The starting design is a nanobody (VHH) directed at a DUF2853 domain-containing protein.

Target: MTDYLADVKKYDAAADEAVVGKIVKHLGIALRNRDSSLVSASDPEELARVKASWCGKKLGVTDDSADKAIATVAKAMAADRSKSRVTFYYLVAKELGKLQSL

Starting design: EVQLVESGGRLVRTGGSLRLSCAASGDVSSINYMGWFRQAPGKEREVVAEIDVGDGSTWHADFVKGRFTISRDNAKNTVYLQMNSLKPEDTAVYYCAAVVFLSPTVIEWHWGQGTQVTVSS

The binder leans heavily on CDR3. Its T105 and I107 form backbone hydrogen bonds with target Y4 and T2, while neighboring side chains cover the target's N-terminus and helical residues E17, V20 and V24. Binder F37, V47, E50, W59, A97 and V99 gather around target L31 and R32. Numbering is sequential along each chain, not by antibody convention.

All structures here are computational predictions, and each outcome is calculated from the modelled interface, not measured. Each mutant is built on and compared with the best design so far, called the reference.

## Mutant 1

Y33→M/E50→W/V99→S is a large predicted loss. In the reference, binder Y33 rests on target A30, binder V99 meets target L31, and E50 in CDR2 hydrogen-bonds to the backbone of target R32. The mutant cannot be placed reliably. Tryptophan may crowd a site suited to a polar group, but the three effects cannot be separated.

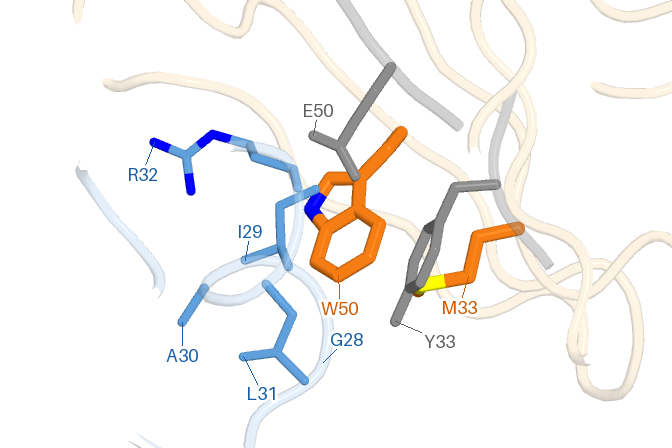
E50→W and Y33→M beside target G28 to R32, with old side chains gray, new ones orange and target residues blue. Each close-up shows one of several predicted models, with close polar atoms joined by dashes; some don't hold up in repeat predictions, and the text doesn't count them.

## Mutant 2

M34→V/L102→R scores below the reference. Binder L102 lies against target M1, which arginine only grazes, and binder position 34 loses a marginal contact with target L31. Leucine is plausibly the better partner for a nonpolar methionine.

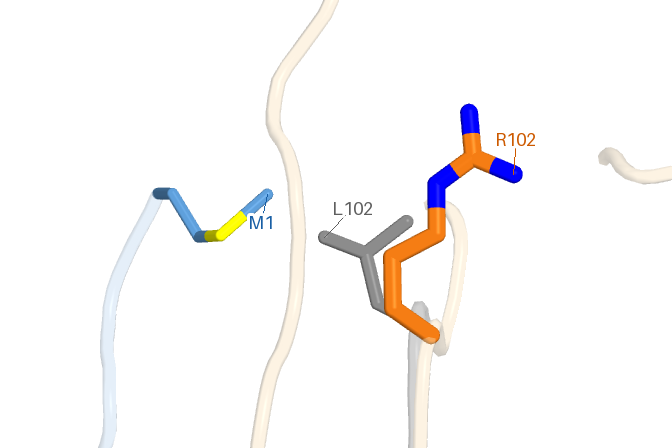
L102→R beside target M1.

## Mutant 3

G54→R/A97→T is predicted to bind more tightly and becomes the reference. Neither new residue contacts the target steadily, but the pose shifts. Binder positions 37, 50 and 97 come off target L31, and binder W59 leaves target R32. In exchange, binder E44 forms a salt bridge with target R34, and binder V47 and E50 reach target N33 and I29. The benefit seems indirect and cannot be assigned to either substitution.

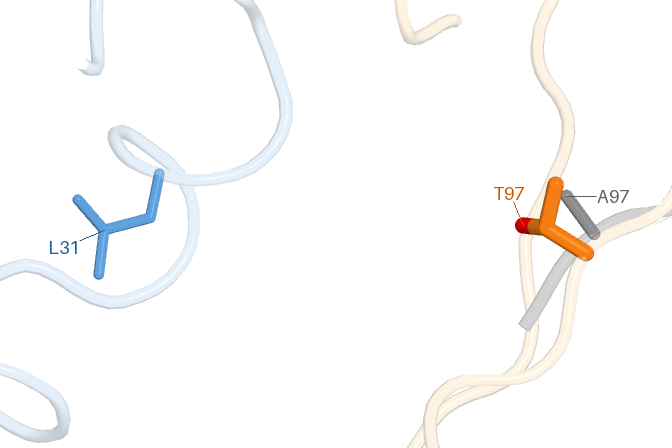
A97→T near target L31.

## Mutant 4

With S103→F/V106→T, predicted binding is far weaker. Binder V106 normally sits against target M1 and D3, and binder S103 lightly brushes target E17. No dependable pose emerges, so explanations are tentative: threonine makes a packing surface more polar, and phenylalanine adds bulk beside an acid.

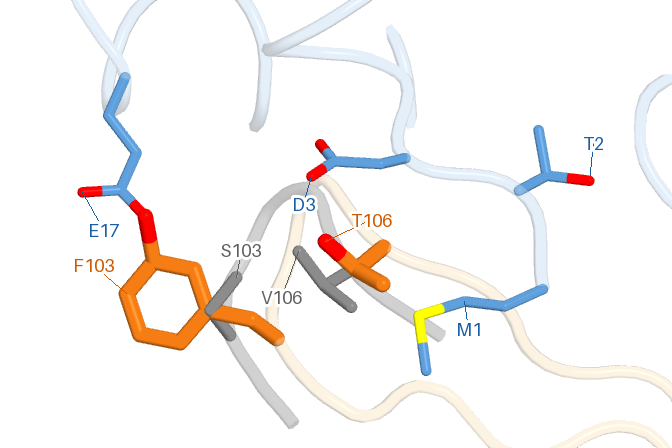
V106→T and S103→F with target M1, T2, D3 and E17.

## Mutant 5

V28→A/I107→V brings a predicted gain, and both substitutions carry forward. Binder V107 keeps isoleucine's backbone bond to target T2 and its contact with target Y4. Position 28 in CDR1 has no lasting target contact before or after. The contacts do not explain the improvement.

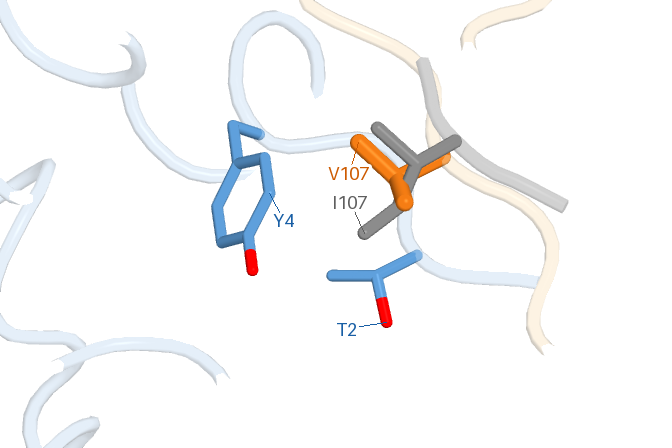
I107→V beside target T2 and Y4.

## Mutant 6

P104→V/V107→F scores far below the reference. Locally, both residues gain contact: binder V104 settles against target E17 and G21, which proline only skims, and binder F107 reaches target V24 as well as Y4. Elsewhere, binder V47, F101 and T105 lose their hold on target R32, V24 and E17, respectively. The new packing may come at the expense of the overall fit.

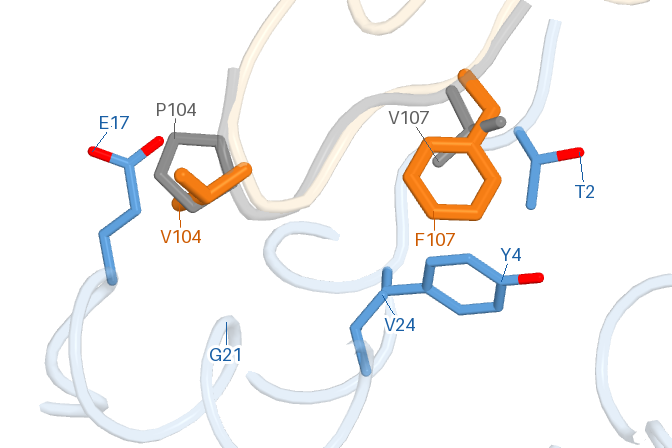
V107→F and P104→V among target T2, Y4, E17, G21 and V24.

## Mutant 7

V107→F/W109→I leaves predicted binding about unchanged, and the reference stays. Binder F107 now spans target Y4 and L31. Binder I109 presses on target R32, where tryptophan makes only glancing contact, but binder V47 lets go of that arginine. Gains and losses may roughly cancel.

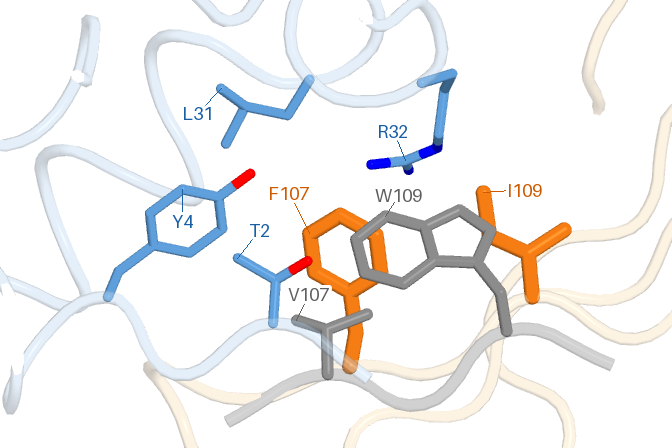
V107→F and W109→I with target T2, Y4, L31 and R32.

## Mutant 8

S57→F/V107→F is computed to be strongly unfavorable. S57 in CDR2 has no stable target contact to lose, and the mutant's placement is uncertain, so contacts offer no explanation. Since binder F107 is tolerated in mutant 7, its effect probably depends on what accompanies it.

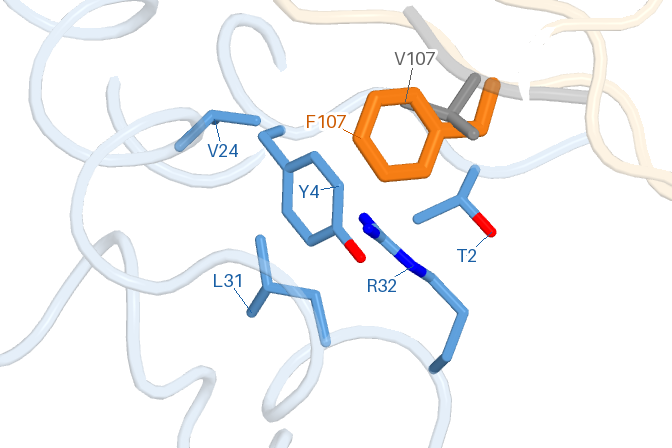
V107→F with target T2, Y4, V24, L31 and R32.

## Mutant 9

V99→I/P104→V/V107→F scores above the reference and replaces it. Binder I99 rests against target R32, which valine scarcely reaches. Binder V104 again meets target E17 and G21, and binder F107 covers target Y4 and V24 while keeping its backbone bond. Binder F101 leaves target V24, but binder S103 gains a hydrogen bond to target E17.

Only V99→I separates this design from mutant 6, so in this background one added methyl group turns a large predicted loss into a gain. The longer side chain may brace the binder against target R32 while the rest of CDR3 seats its new side chains.

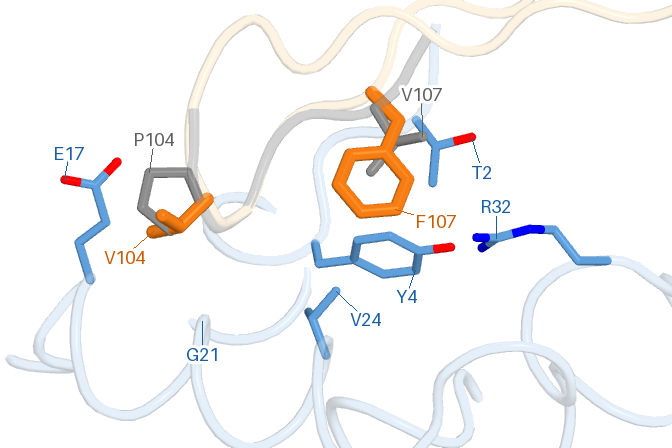
V107→F and P104→V with target T2, Y4, E17, G21, V24 and R32.

## Mutant 10

Y33→W/L102→D/F107→Y is predicted to bind much more weakly. It yields no trustworthy pose. Aspartate puts a charge where leucine meets target M1, and tyrosine adds a hydroxyl near target Y4 and V24; either could spoil nonpolar packing. Binder Y33 has only faint contact with target R32, though a larger ring there could also interfere.

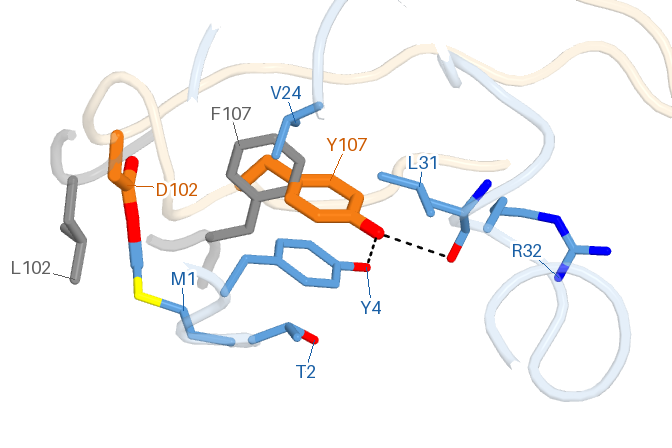
F107→Y and L102→D with target M1, T2, Y4, V24, L31 and R32.

## Mutant 11

A large predicted loss follows T105→H/F107→L. The backbone bonds survive, and binder H105 even adds a hydrogen bond to target D3. However, histidine gives up threonine's contact with target V20, leucine falls short of target V24, and binder S103 loses its bond to target E17. Covering these helical valines appears to matter more than the added polar contact.

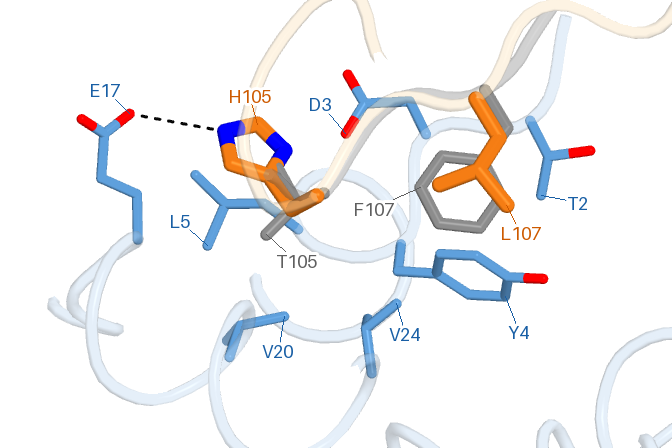
T105→H and F107→L with target T2 to L5, E17, V20 and V24.

## Mutant 12

S103→K/T105→G scores far below the reference. Its position on the target is unresolved. Glycine removes the side chain that fits against target L5, E17 and V20, and probably loosens CDR3. Lysine could in principle pair with target E17, but may be too long to replace serine's hydrogen bond.

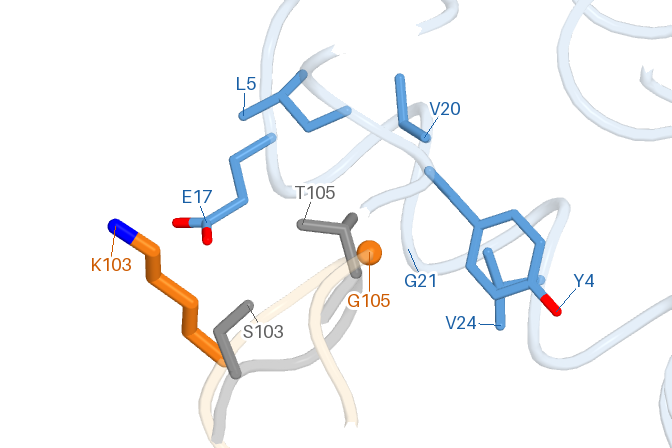
T105→G and S103→K, overlaid on the reference pose, with target Y4, L5, E17, V20, G21 and V24.

## Mutant 13

For Y33→V/S103→D, predicted binding is much weaker. No convincing complex forms in the model. Aspartate replaces a hydrogen-bond partner of target E17 with a like charge, making repulsion a reasonable suspect. Losing the binder's Y33 ring, at the fringe of target R32, may contribute.

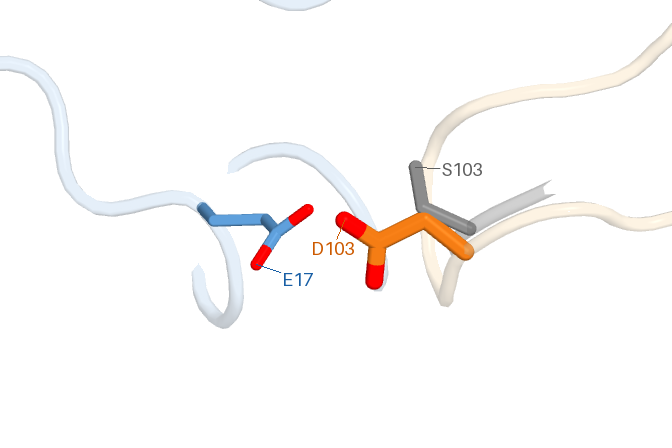
S103→D, overlaid on the reference pose, beside target E17.

## Mutant 14

I99→T/F107→L is computed to be highly unfavorable. The smaller, polar threonine hardly reaches target R32, and leucine again misses target V24. Binder V47 loses its packing with target R32 and its bond to target N33, and binder S103 no longer bonds to target E17. New packing of binder W109 on target T2 apparently cannot compensate.

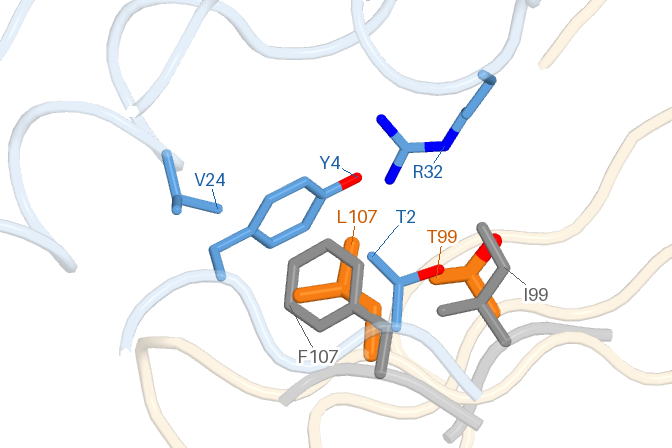
F107→L and I99→T with target T2, Y4, V24 and R32.

## Mutant 15

I99→V/W109→F gives a large predicted loss. Both new residues still contact target R32, but phenylalanine lacks tryptophan's ring NH, and the hydrogen bond to target T2 disappears. Binder F107 slips off target V24, while binder E108 picks up target M1. Given mutant 6, the return to valine could be sufficient cause.

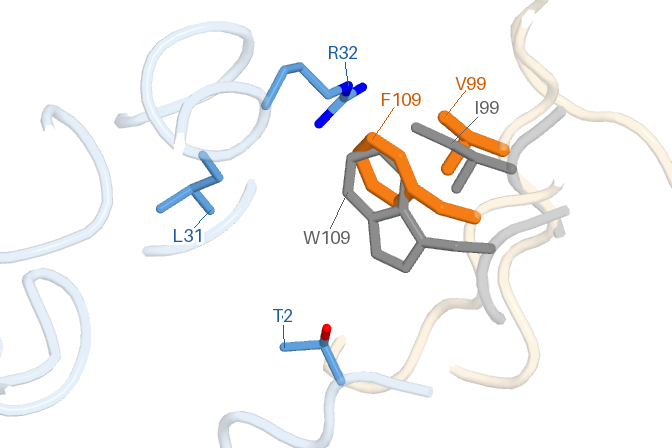
W109→F and I99→V near target T2, L31 and R32.

## Mutant 16

I99→V/L102→R/W109→E is predicted to bind far more weakly. Neither charged residue holds a target contact, whereas leucine meets target M1 and tryptophan meets target T2 and R32. Binder V99 only brushes that arginine and binder V47 leaves it, although binder E108 gains target M1. Diminished packing at several sites is the likely cause.

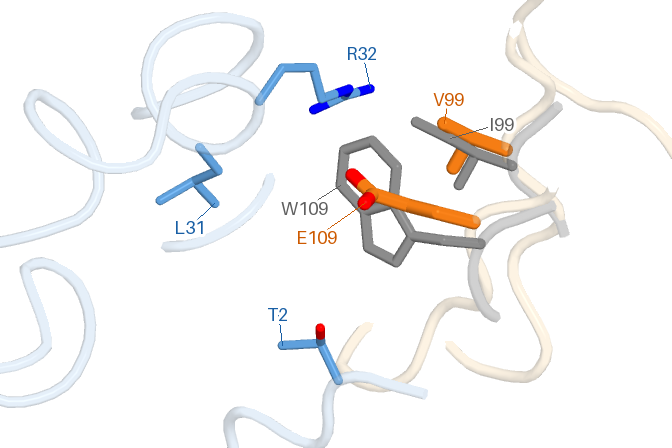
W109→E and I99→V near target T2, L31 and R32.

## What the predictions favor

The best design is mutant 9, which carries V28→A/G54→R/A97→T/V99→I/P104→V/I107→F relative to the start. It scores far above the starting design, and its interface is predicted with confidence.

Final design: EVQLVESGGRLVRTGGSLRLSCAASGDASSINYMGWFRQAPGKEREVVAEIDVRDGSTWHADFVKGRFTISRDNAKNTVYLQMNSLKPEDTAVYYCTAIVFLSVTVFEWHWGQGTQVTVSS

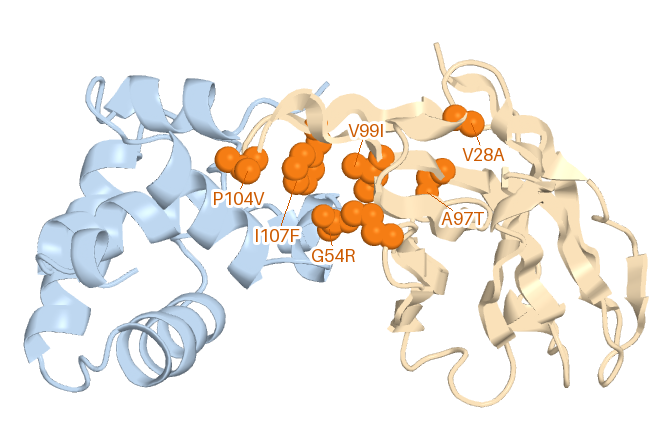
The final complex, with the target pale blue, the binder pale orange and side chains that differ from the start as orange spheres.

The predictions favor a CDR3 that pairs its backbone with target T2 and Y4 and covers the adjoining helical surface. On the binder, that means compact T105 against target L5 and V20, nonpolar V104 against target E17 and G21, and aromatic F107 across target Y4 and V24. V104 and F107 yield a gain only alongside I99, which contacts target R32, so the three are best treated as a set.

Around them, the models favor nonpolar binder L102 and V106 on target M1, a small hydroxyl at binder 103 for target E17, and binder W109 linking target T2 and R32. Binder F37, V47, E50 and W59 cover the patch formed by target I29, R32 and N33, with acidic E50 forming a salt bridge to the arginine.

The predictions disfavor designs with charge at binder 102, 103 or 109, a shorter side chain at 99, glycine or histidine at 105, leucine or tyrosine at 107, or tryptophan at 50. Each of these warnings rests mostly on combined substitutions, and only the preference for isoleucine over valine at 99 is isolated against the best design.